Fitting a minibinder to a Hyalangium DUF5666 protein

How does a small helical protein hold a surface of strands and loops where exposed aromatic rings lie among charged and polar groups? It must cover the rings while making up for the water it strips from their neighbours. Our target is a DUF5666 domain-containing protein from Hyalangium.

Target: MGTLGLVSMPALAQEPPAEVRSLREVSGPITAVNLRGGTVTVELEQANERVELRVDGDTTIFLPGRTGHLADLKAGQRVRAAYEPRERIWVAQWIELLEP

Starting binder, 64 residues: PSPEEKDRLQQEYYRQGEEWTERELEERGGTPEEREEIRREGRQRSHRNYKEALRRLREEEAAQ

Every structure and binding effect here comes from prediction, not from a laboratory test. The starting binder has no dependable pose. Each trial makes replacements in the working design, the best binder so far.

Trial 1. Binder Tyr14, in the first helix, has no reliable contacts yet. Would Tyr14Phe loosen the predicted grip? Result: No, it tightens, and we keep Phe14. A pose emerges with the ring against target Phe62, Gly65, Arg66 and Thr67. Perhaps this patch cannot comfortably bury a hydroxyl.

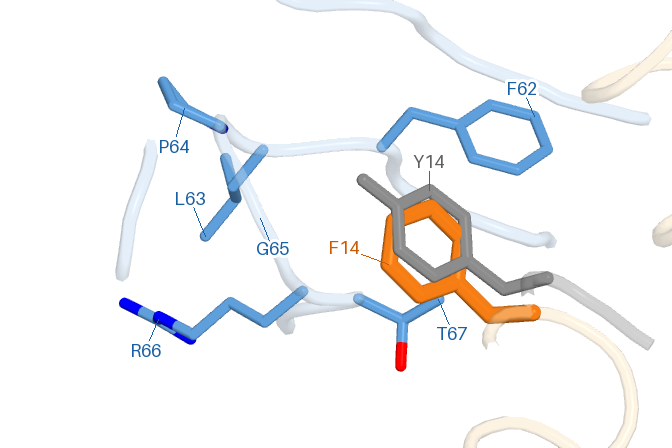
Tyr14Phe beside target Phe62 and Gly65 to Thr67, with the old side chain gray, the new one orange and target residues blue. The close-ups each come from a single predicted structure, whose polar contacts are dashed; a bond that most other predictions lack is treated as absent in the text.

Trial 2. In the second helix, His47 hydrogen-bonds to target Thr60 and the Gln93 backbone and touches Trp94; Tyr50 bonds to the target's Gly57 backbone; Arg58 pairs with target Asp58. Would ordering His47Leu, Tyr50Ser and Arg58Tyr get us a better predicted binder? Result: No, a far worse one, without a dependable pose. Several polar links are disturbed together, so none can be singled out.

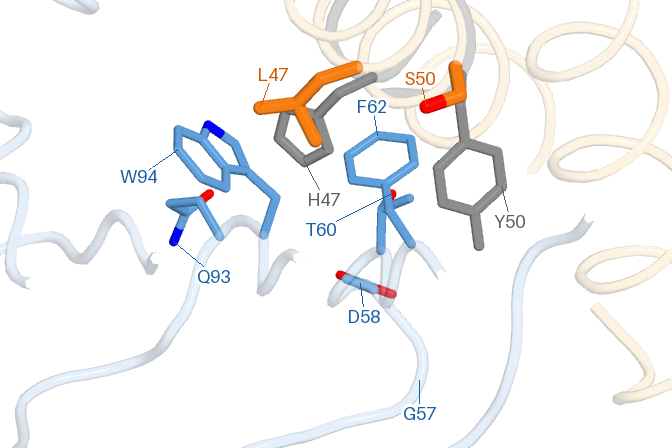
His47Leu and Tyr50Ser, overlaid on the earlier pose, near target Asp58, Thr60 and Trp94.

Trial 3. Phe14 covers the target's Phe62 patch, Arg40 sits near like-charged target Arg80, and His47 bonds to target Thr60. After Phe14Met, Arg40Tyr and His47Leu, does predicted binding go down? Result: Yes, sharply, and the pose becomes uncertain. Losing a flat ring and a hydrogen-bonding side chain may outweigh any relief from repulsion.

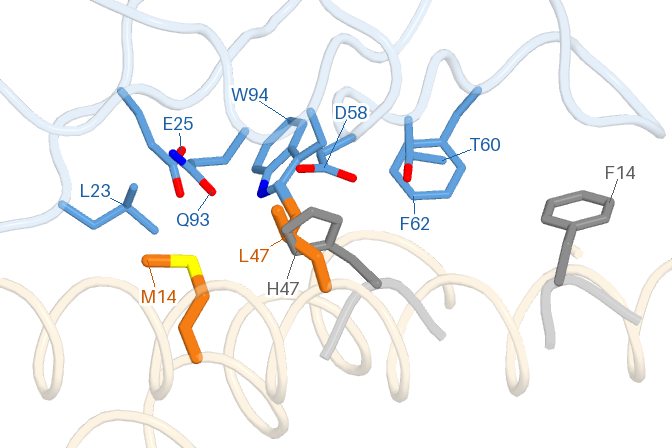
His47Leu and Phe14Met near target Thr60, Phe62 and Trp94.

Trial 4. Arg43 packs against target Phe62 and forms a salt bridge with Glu96, while His47 and Tyr50 bond to target Thr60 and Gly57. Do Arg43Asn, His47Ile and Tyr50His make a stronger or weaker predicted binder? Result: Much weaker, with no settled pose. Asparagine lacks arginine's reach and charge, and isoleucine's side chain cannot hydrogen-bond; either could matter.

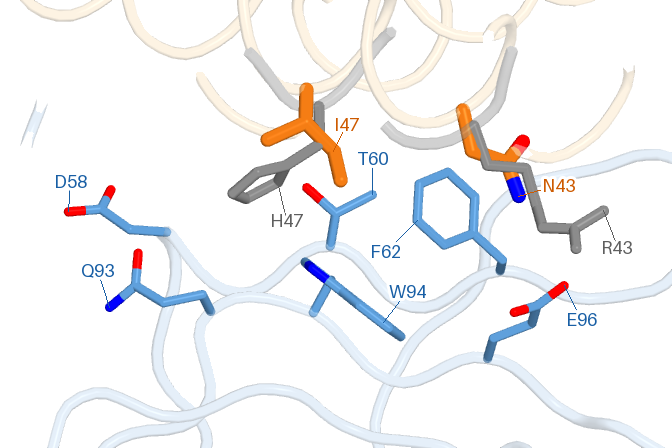
His47Ile and Arg43Asn near target Thr60, Phe62 and Glu96.

Trial 5. In the second helix, Glu36 lies near like-charged target Glu96, Gln44 grazes target Trp94, and Arg45 makes no lasting contact. Would Glu36Tyr, Gln44His and Arg45Leu cost predicted grip? Result: No, it tightens, and all three stay. In a shifted pose, Tyr36 packs against and hydrogen-bonds to target Arg80, while His44 bonds to target Glu25 and Trp94. Leu45 stays off the interface. Trading a repulsion for new contacts plausibly explains the gain.

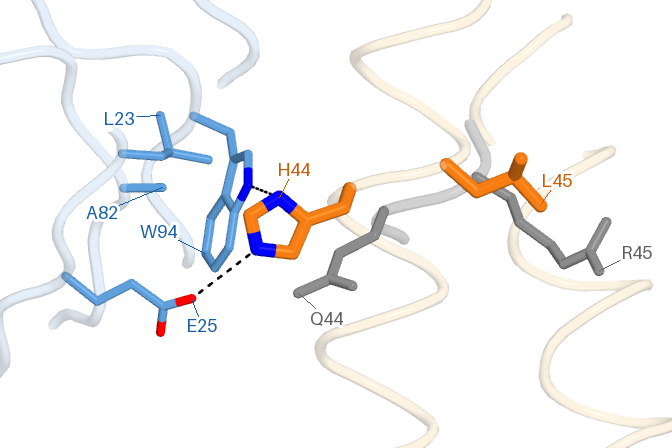
Gln44His and Arg45Leu near target Leu23, Glu25 and Trp94.

Trial 6. His44 now bonds to target Glu25 and Trp94. Would His44Pro be a better binder to order, by prediction? Result: No, a worse one. Proline still touches Trp94 but loses both bonds, and the pose shifts, parting Tyr36 from target Arg80. Proline may also distort the helix.

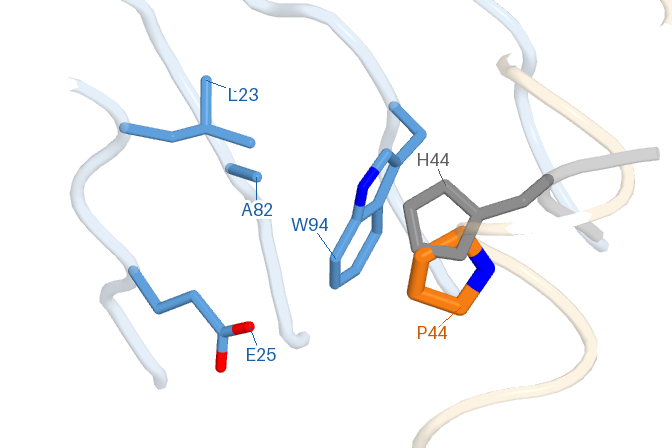
His44Pro near target Glu25 and Trp94.

Trial 7. Asp7, in the first helix, hydrogen-bonds to target His69, and His47 to target Thr60 and Gln93. Does predicted binding fall after Asp7His and His47Phe? Result: Yes, steeply, leaving no trustworthy pose. Phenylalanine offers a ring without histidine's nitrogens, which suggests that packing alone is insufficient, though Asp7His may share the blame.

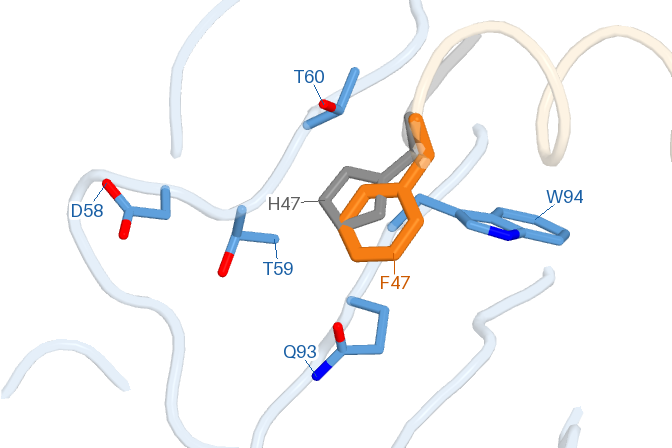
His47Phe, overlaid on the earlier pose, near target Thr60, Gln93 and Trp94.

Trial 8. Lys6 pairs with target Asp58, Phe14 covers target Phe62, and His47 bonds to target Thr60. Would you expect Lys6Ser, Phe14His and His47Phe to strengthen or weaken binding? Result: The prediction is far weaker, with no reliable pose. Exchanging the polar and nonpolar rings probably suits neither site, and a charge pair goes too.

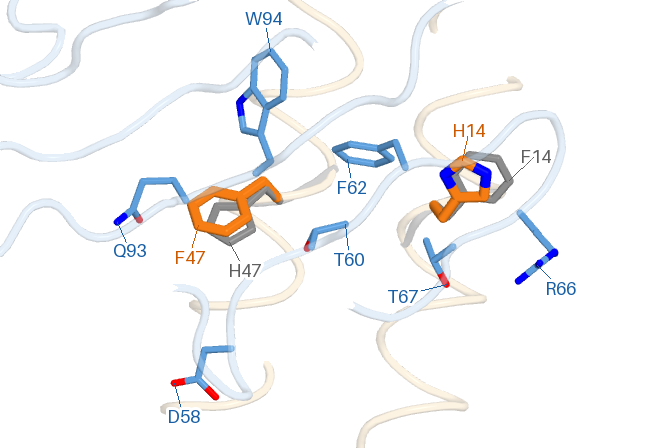
His47Phe and Phe14His, overlaid on the earlier pose, near target Thr60, Phe62 and Trp94.

Trial 9. Asp7, Tyr36 and His44 bond to target His69, Arg80 and Glu25, respectively. Would Asp7Glu, Tyr36Glu and His44Gln loosen the modelled grip? Result: Yes, greatly, and no clear pose remains. Two replacements undo gains from trial 5, but an earlier design held a pose with Glu36 and Gln44, so the longer Glu7 may also hurt.

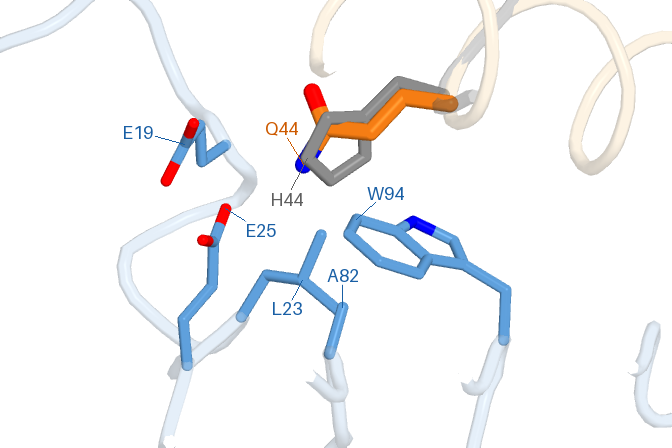
His44Gln, overlaid on the earlier pose, near target Glu25 and Trp94.

Trial 10. Tyr36 rests against target Arg80, and binder Arg58 pairs with target Asp58. Should we expect a better binder from ordering Tyr36Leu with Arg58Lys? Result: No, a far worse one is predicted. Lys58 keeps the salt bridge, but Leu36 makes no lasting contact. The pose shifts and Arg40 loses its bridge to target Glu25. The missing tyrosine is the likelier cause.

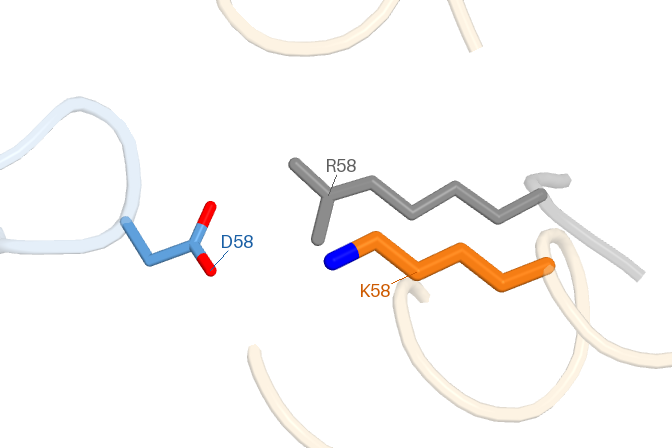
Arg58Lys beside target Asp58.

Trial 11. Tyr36 holds target Arg80, and Tyr50 leans on target Asp58. With Tyr36Gln and Tyr50Arg, does computed binding drop? Result: Yes, it drops. Arg50 bonds to target Thr60 and the Gly57 and Asp58 backbone, but Gln36 loses Arg80, and the shifted pose breaks Lys6's bridge to Asp58. The new bonds apparently cannot repay these losses.

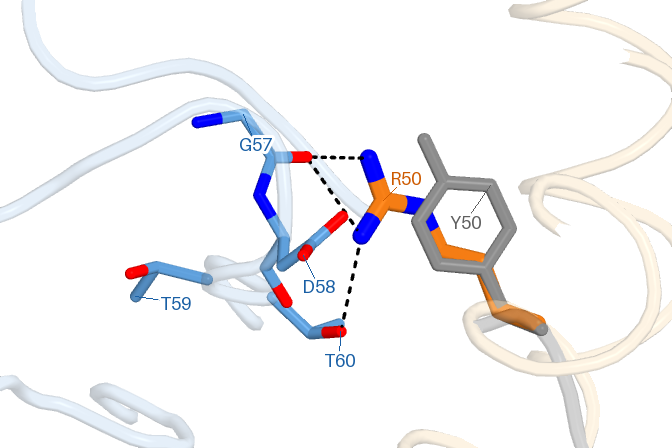
Tyr50Arg near target Gly57, Asp58 and Thr60, with the old binder overlaid on the new pose.

Trial 12. Glu27, in the first helix, has no lasting target contact; Lys51, in the second, brushes target Asp58 and Gln93. Is the binder with Glu27Arg and Lys51Ile predicted to be stronger or weaker? Result: Stronger, and both are carried forward. Ile51 packs against Asp58 as Leu54 lets go, and Arg40 gains packing on target Trp94. Arg27 stays off the interface. A snugger fit may help, though neither replacement is tested alone.

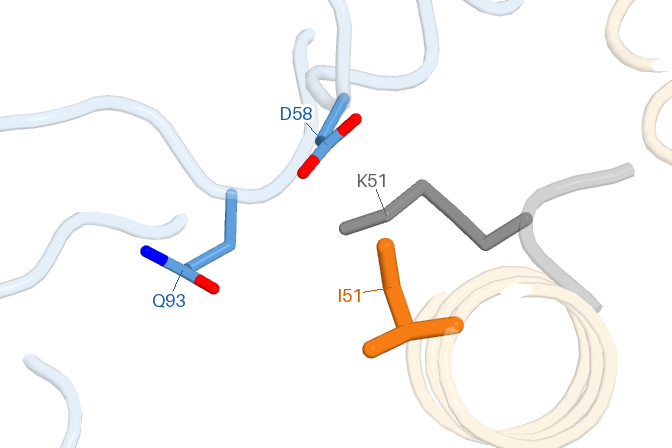
Lys51Ile near target Asp58 and Gln93.

Trial 13. Arg43 lies against target Phe62, Trp94 and Glu96, forming a salt bridge with the last. Would Arg43Tyr lose predicted grip? Result: Yes, a great deal. Tyrosine touches the same three residues, but a hydrogen bond replaces the salt bridge, the pose shifts, and His44 loses its bond to target Glu25. Positive charge seems important here.

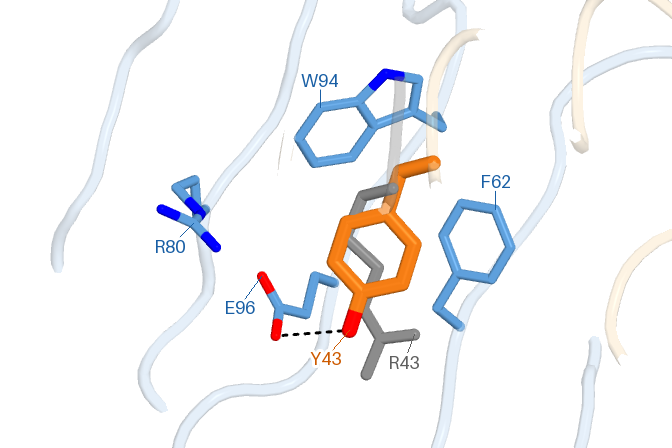
Arg43Tyr among target Phe62, Arg80, Trp94 and Glu96.

Trial 14. Thr31, in the binder's loop, makes no lasting target contact. Would ordering Thr31Ser bring a predicted improvement? Result: No, a roughly equivalent binder, so Thr31 stays. Serine is also off the interface, where one methyl group presumably matters little.

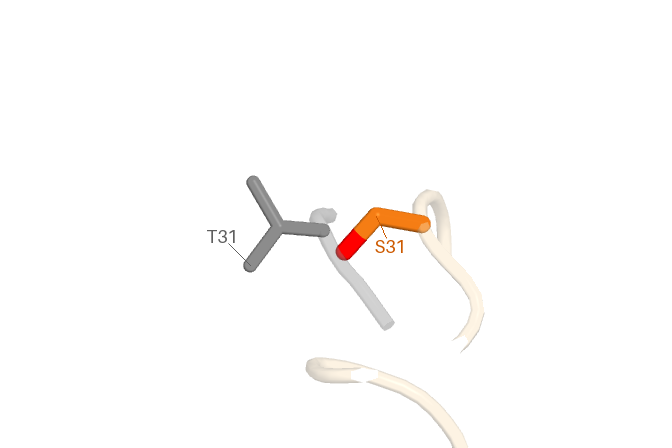
Thr31Ser, with no target residue close enough to draw.

Trial 15. In the first helix, Gln10 bonds to target Thr60 and the Thr59 backbone, while Glu12 and Gly17 have no lasting contacts. After Gln10Arg, Glu12Arg and Gly17Ser, does predicted binding decline? Result: No, it rises, and all three join the working design. Arg10 bonds to the backbone of target Gly57 and Thr59 and still packs on Thr60 and Thr67, although Lys6 loses its Gly57 bond. Arginine's reach may help. Arg12 and Ser17 stay off the interface but could contribute indirectly.

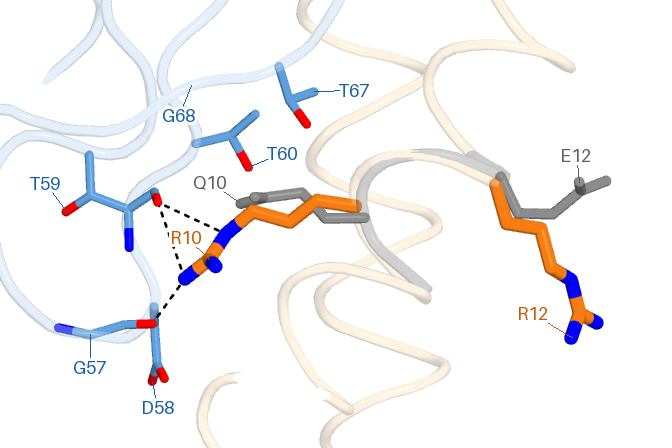
Gln10Arg and Glu12Arg near target Gly57, Thr59, Thr60 and Thr67.

Trial 16. Phe14 spans target Phe62, Gly65, Arg66 and Thr67, while Arg39 only grazes target Arg80. Do Phe14Ile and Arg39Leu give stronger or weaker modelled binding? Result: Far weaker. Leu39 still just grazes Arg80, but Ile14 keeps only Phe62, and Asp7 loses its bond to target His69. A branched side chain probably cannot cover the loop as the ring does.

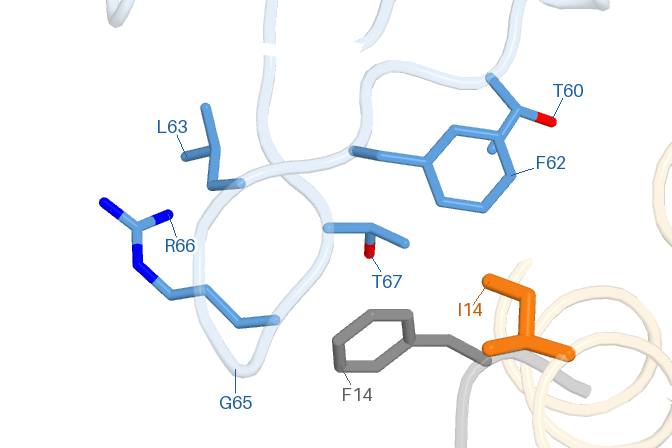
Phe14Ile near target Phe62, Gly65, Arg66 and Thr67.

The best design comes from trial 15 and carries the replacements of trials 1, 5, 12 and 15. It has a confident modelled interface and is predicted to bind far better than the start.

Final binder: PSPEEKDRLRQRYFRQSEEWTERELERRGGTPEERYEIRREGRHLSHRNYIEALRRLREEEAAQ

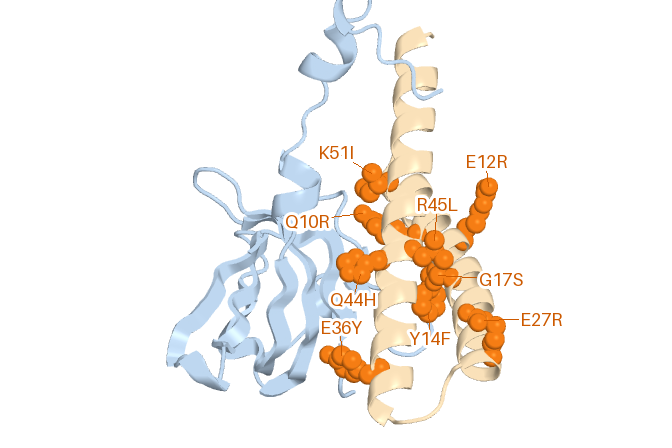
The final complex, target pale blue and binder pale orange, with side chains that differ from the start as orange spheres.

So what does this target want? The predictions favor a nonpolar ring at binder position 14, over target Phe62 and the adjoining loop. Along the second helix they favor rings that can also hydrogen-bond: Tyr36 at target Arg80, His44 at Glu25 and Trp94, and His47 at Thr60 and Gln93. They favor positive side chains facing the target's acids, with Arg43 at Glu96, Arg40 at Glu25, and Lys6 and Arg58 at Asp58. Binder Arg10 and Asp7 add hydrogen bonds to the target's loops.

The predictions discourage tyrosine at binder positions 14 and 43, and proline at 44. Variants that lose Tyr36 or His47 also consistently fare worse, although those losses always come with other replacements.